# Single replacements in a nanobody designed against ADP-ribosyl cyclase/cyclic ADP-ribose hydrolase

The target was ADP-ribosyl cyclase/cyclic ADP-ribose hydrolase from Pentapetalae.

Target sequence: MATPIETPKASNSSSEFKFNYDIFLSFRGLDTRKKFTDHLYHALNRAGFRTFRDDDEIRRSENINSELQRAIKYSKMSLIVFSEDYASSNACLFEVQTILEHCKKSDHFILPVFYDVDPGRVKEQARDLEKKDSSEKTKGRSAALKEVASMAGMVLQNQEDG

Starting nanobody, numbered sequentially along the chain: QVQLVESGGGMVQPGGSLRLSCAASGFDIRFGALSWVRRAPGKGPEWVSTIIPVLDSTDYADSVKGRFTISRDNAKNTLYLQMNSLKPEDTALYYCAKERPDEGPGSAYWGQGTQVTVSS

Structure prediction before any mutation:
Amino acid sequence: MATPIETPKASNSSSEFKFNYDIFLSFRGLDTRKKFTDHLYHALNRAGFRTFRDDDEIRRSENINSELQRAIKYSKMSLIVFSEDYASSNACLFEVQTILEHCKKSDHFILPVFYDVDPGRVKEQARDLEKKDSSEKTKGRSAALKEVASMAGMVLQNQEDG
Amino acid sequence: QVQLVESGGGMVQPGGSLRLSCAASGFDIRFGALSWVRRAPGKGPEWVSTIIPVLDSTDYADSVKGRFTISRDNAKNTLYLQMNSLKPEDTALYYCAKERPDEGPGSAYWGQGTQVTVSS
Repeated sequence: MATPIETPKASNSSSEFKFNYDIFLSFRGLDTRKKFTDHLYHALNRAGFRTFRDDDEIRRSENINSELQRAIKYSKMSLIVFSEDYASSNACLFEVQTILEHCKKSDHFILPVFYDVDPGRVKEQARDLEKKDSSEKTKGRSAALKEVASMAGMVLQNQEDG
Repeated sequence: QVQLVESGGGMVQPGGSLRLSCAASGFDIRFGALSWVRRAPGKGPEWVSTIIPVLDSTDYADSVKGRFTISRDNAKNTLYLQMNSLKPEDTALYYCAKERPDEGPGSAYWGQGTQVTVSS
């Protein structure tokens, strides 16, 4: 019979890291969702969190992917705004996978925020990706979506839904 | 290394109050989801409350809503649980917990716990 007292584990001590950002903000930009993420971005900055926001209008090349990897590596945490169309973006899929891989190597906090979508819906979308494409690349991205969607997070619904 | 040290437990009469502290080291509590979990005698762990400081978000189990308040002091890197209107069923060993994503989902760092005893 296992007890909670047996669950505390020794951990690696945190080492002093030079971080460029407090928060890496991952989201899929649409006009309606961009308004929400714009407000979130500014609220985080007002609260004193230096926040990296991935702007779709700047993405152009593979150099952008290495820049994203650096931004994630040198952020204390990632905030991932899931929306109905997040999983339809190859750029967002790359980001969630990169964030999760970094989290496995460090004490990087991942906070999922589900905007007008619940965790079950995100996991369903991940399964749908695998049905359409059985490649190892898609399997990895689907697994990352499922794992992040299973983390403790915040579910937000449109306040107009009755 | 991540360490969590709970304190502030003790014996109190029903209707009384206690304030628990959880001193954290090895990480910045602003960048985490931090919880209080309790274990009553002969029972499994029961989630009590969670705070997500980045979002200024708090949540509580129904059994403690309105009586318990989770808070933090970022400068002291310390989590608190203010417990008011205590009942005998609140008797438990109280732990603070931080998610440990490098060990997979559901893993957590835990403290040693602090005992709260509410007796008439």

All structures and binding effects were predicted by computation, and none was measured experimentally.

## G104W

The replacement G104W in the binder's CDR3 decreased predicted affinity, so the starting design remained the running best. G104 had only grazed target K104, and the mutant could not be placed reliably on the target. The loop may need glycine's flexibility or lack room for an indole ring.

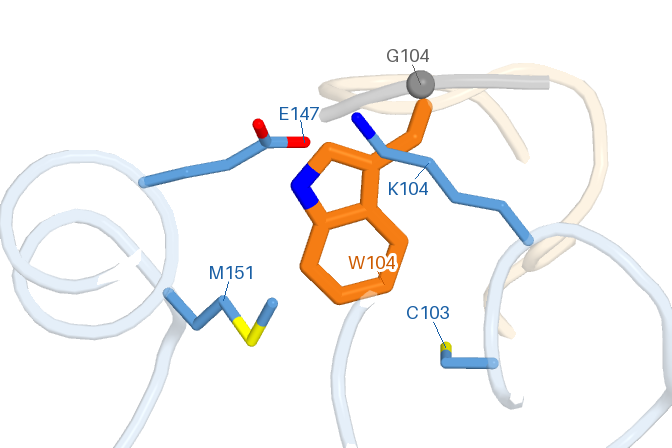
G104W near target C103, K104, E147 and M151, with the old side chain in gray, the new one in orange and target residues in blue. These views use one predicted model apiece and draw its polar contacts as dashes; the text goes by what most predictions agree on, which may be fewer bonds.

## E99A

Predicted affinity increased with E99A in CDR3, and this mutant became the running best. The glutamate had made marginal contact with target A152, whereas the alanine had no persistent partner. The gain may have come from removing a charge that was costly to bury without a counterpart on the target.

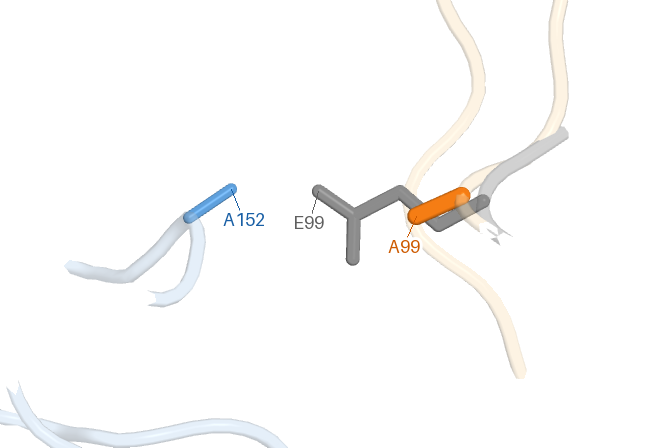
E99A beside target A152.

## G106N

G106N, also in CDR3, left predicted affinity essentially unchanged and was not kept. The glycine had no lasting contact, while the asparagine brushed target S150. Binder D102 also gained contact with target C103, and binder P105 with target M151, but these additions brought no net benefit.

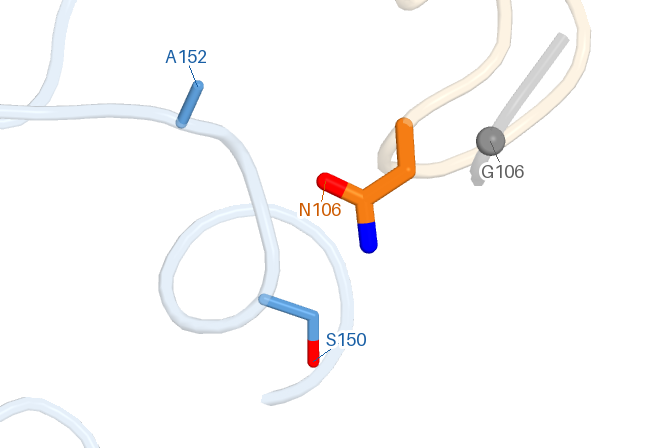
G106N with target S150 and A152.

## G26D

The CDR1 mutant G26D roughly matched the running best in predicted affinity and was set aside. Glycine and aspartate both lay at the edge of contact with target D107, probably too peripherally for the added negative charge to matter.

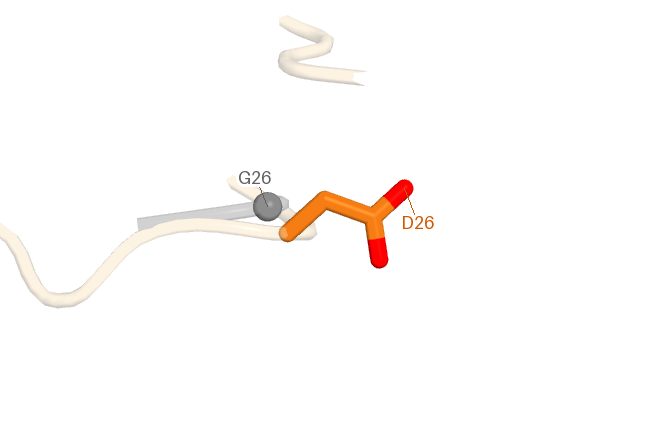
G26D, with no target residue near enough to be drawn.

## V54D

Predicted affinity decreased sharply with V54D in CDR2. The valine had rested against target I23, F49 and M77, and the mutant had no reliably modelled binding mode. A carboxylate in this hydrophobic patch would probably lose its surrounding water without gaining a polar partner.

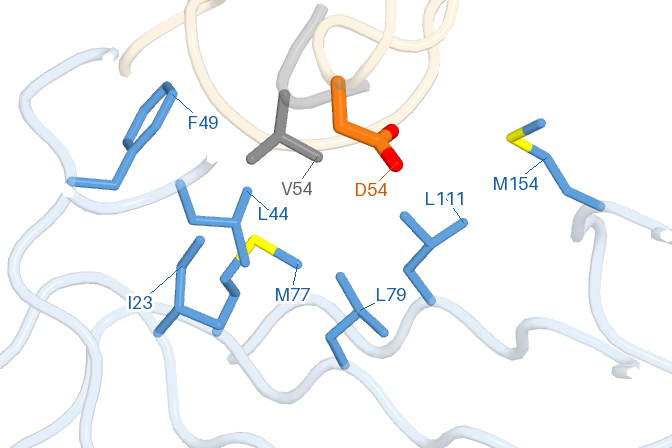
V54D laid onto the earlier design's pose, among target I23, L44, F49, M77, L79, L111 and M154.

## F31W

F31W in CDR1 caused a large decrease in predicted affinity. Tryptophan met the same target residues as phenylalanine, namely D22, F49, K76 and M77, while binder S57 lost its contact with target M154. The larger ring may have disturbed the fit, although the contacts did not explain the size of the loss.

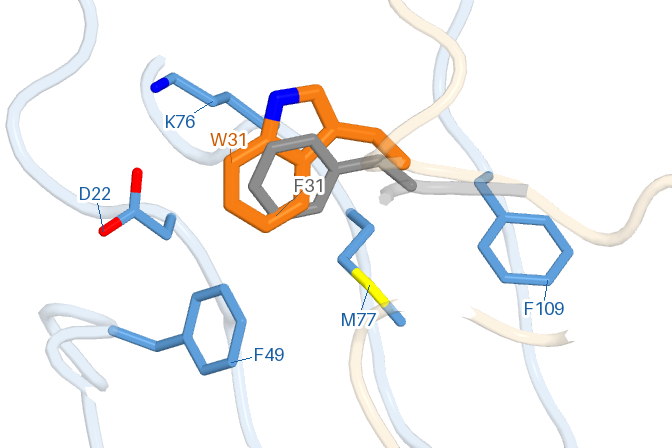
F31W with target D22, F49, K76, M77 and F109.

## V54I

The replacement V54I decreased predicted affinity. Isoleucine retained the valine's contacts with target I23, F49 and M77, so no lost partner accounted for the result. Together with V54D, this suggested a site that selects for size as well as hydrophobicity, with little room for an extra carbon.

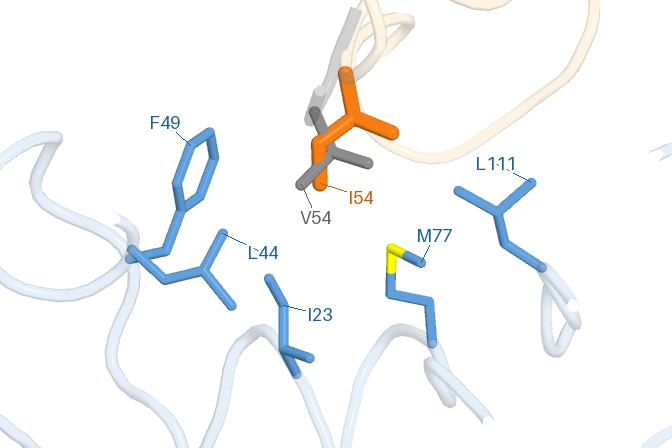
V54I with target I23, L44, F49, M77 and L111.

## F31D

With F31D, predicted affinity decreased greatly. The phenylalanine had lain against target D22, F49, K76 and M77, whereas the aspartate mutant yielded no dependable complex. Loss of the ring's nonpolar surface was a likely cause, possibly compounded by repulsion from target D22.

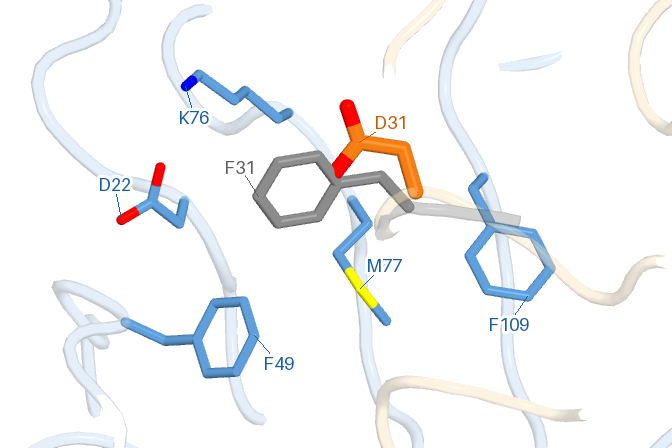
F31D laid onto the earlier design's pose, with target D22, F49, K76, M77 and F109.

## F31Y

Predicted affinity held steady with F31Y, which was not carried forward. Tyrosine preserved the phenylalanine's contacts, reached target F109 and formed a hydrogen bond to target D22. The shared six-membered ring apparently maintained the fit, while the new bond may only have repaid the cost of taking the hydroxyl out of water.

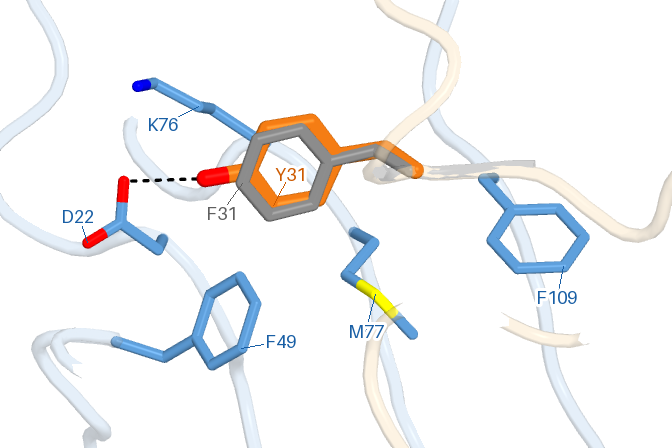
F31Y with target D22, F49, K76, M77 and F109.

## F31R

A steep decrease in predicted affinity followed F31R. Arginine could in principle pair with target D22, but the mutant's position on the target was uncertain. A flexible, charged chain was probably a poor substitute for a ring against target F49 and M77, especially beside the positive target K76.

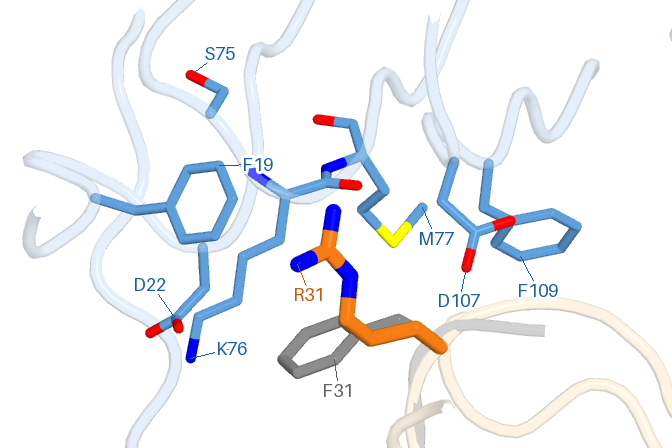
F31R laid onto the earlier design's pose, with target F19, D22, S75, K76, M77, D107 and F109.

## G32I

G32I in CDR1 strongly decreased predicted affinity, leaving the E99A mutant as the running best. Glycine had lightly contacted target F109; isoleucine instead met target D107, and the nanobody shifted. Binder P53 gained contact with target F109, but binder I52, V54 and P101 lost target L111, F49 and C103, respectively. Added bulk at this position appeared to unseat contacts in the other loops.

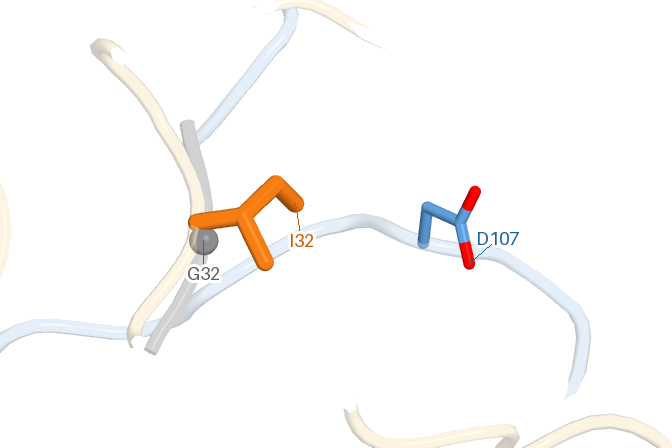
G32I beside target D107, with the old binder laid onto the new pose.

## P101Q

P101Q in CDR3 produced a large increase in predicted affinity, making E99A/P101Q the running best. Proline had contacted the helical target residue C103. Glutamine instead lay against target F109, I110 and M151 and formed a hydrogen bond to the backbone of I110.

Target F109 and I110 belong to a strand, and an amide suits the available backbone groups of a strand because it can both donate and accept hydrogen bonds. This bond and the broader packing probably contributed, although release of proline's constraint on the loop may also have helped.

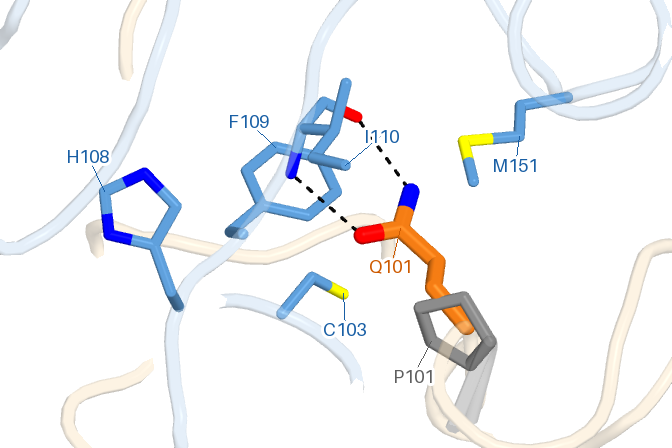
P101Q with target C103, H108, F109, I110 and M151.

## A33D

Relative to the new running best, A33D in CDR1 decreased predicted affinity. Both alanine and aspartate contacted target F109. With the partner unchanged, the likely penalty was the placement of a negative charge against a nonpolar aromatic side chain.

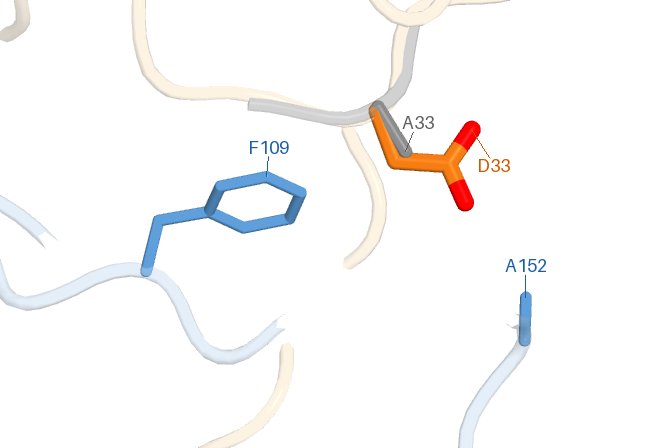
A33D with target F109 and A152.

## I52F

Predicted affinity decreased for the CDR2 mutant I52F. Isoleucine had sat against target L111, whereas phenylalanine met the target loop residues A152 and G153. Binder P53 gained contacts with target M77, F109 and L111, but binder R30 lost target F49 and binder L55 lost target L111. The ring appeared to rearrange the packing into a less favorable form.

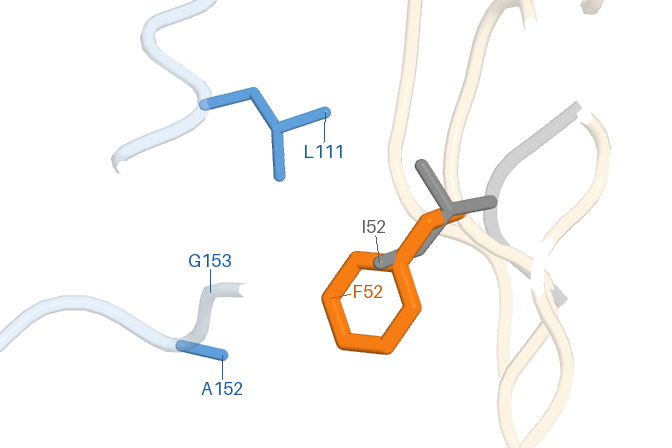
I52F with target L111, A152 and G153.

## R30Q

R30Q in CDR1 made no appreciable difference to predicted affinity, and arginine was retained. It had leaned on target F49 while holding its positive charge near target K76. Glutamine removed that charge but only skimmed F49, so relief of repulsion and loss of packing may have cancelled out.

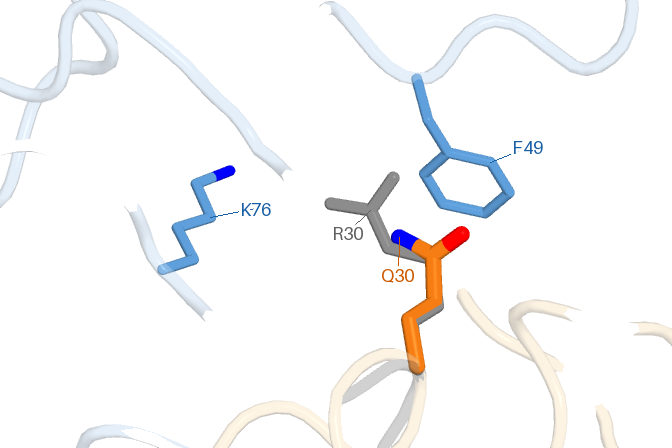
R30Q with target F49 and K76.

## A33Q

The A33Q mutant had about the same predicted affinity as the running best and was not adopted. Like alanine, glutamine contacted target F109, and its length brought no further partners. A neutral amide seemed easier to accommodate here than the charge of aspartate.

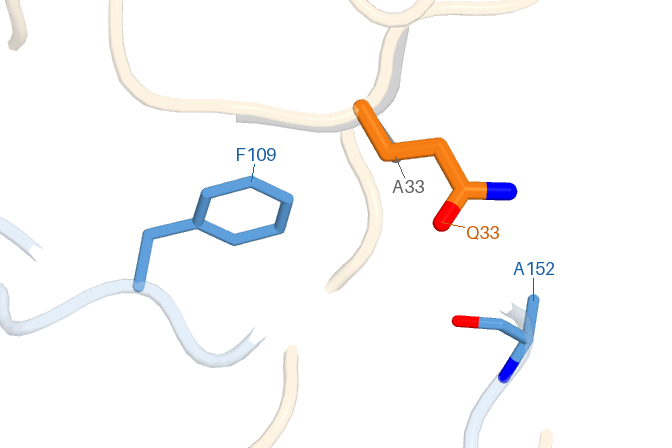
A33Q with target F109 and A152.

## A33I

A33I increased predicted affinity and was added to the running best. Isoleucine kept the alanine's contact with target F109 and extended to target L111 and A152, while binder A99 also came against F109. A branched hydrocarbon probably filled this nonpolar surface more completely, an interpretation consistent with the neutral result for glutamine and the decrease with aspartate.

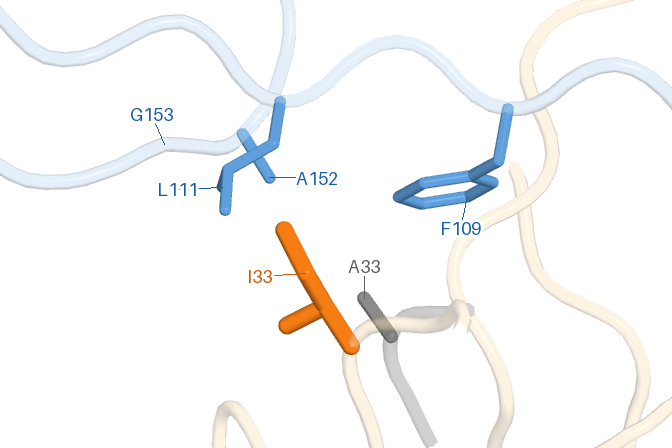
A33I with target F109, L111, A152 and G153.

## A33I/E99A/P101Q

The best design overall carried A33I/E99A/P101Q. Its predicted affinity was far higher than that of the starting nanobody, and its interface was modelled with confidence.

Final sequence: QVQLVESGGGMVQPGGSLRLSCAASGFDIRFGILSWVRRAPGKGPEWVSTIIPVLDSTDYADSVKGRFTISRDNAKNTLYLQMNSLKPEDTALYYCAKARQDEGPGSAYWGQGTQVTVSS

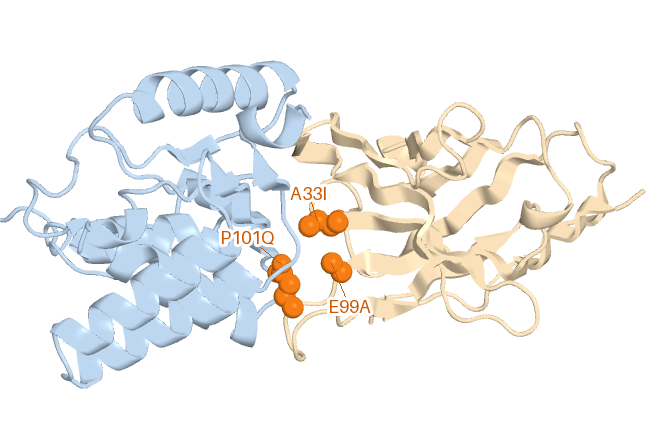
The final complex, with the target in pale blue, the binder in pale orange and the side chains of A33I/E99A/P101Q as orange spheres.

The predictions favored closely fitted nonpolar side chains across the target surface formed by I23, F49, M77, F109, L111 and M154. On the binder, this meant phenylalanine or tyrosine at 31, valine at 54, and isoleucine at 33 and 52. In CDR3, they favored a small, uncharged alanine at 99 and a glutamine at 101 that could hydrogen-bond to the backbone of target I110. Binder L55, S57 and P105 also contacted the target but were not varied, while positions 26, 30 and 106 tolerated the replacement tried at each.

The predictions disfavored charge at binder position 31, acidic side chains at 33, 54 and 99, and oversized residues, namely tryptophan at 31 or 104, isoleucine at 32 or 54, and phenylalanine at 52. Additional contacts did not by themselves increase predicted affinity; the preferred side chains appeared to match their sites in both size and polarity.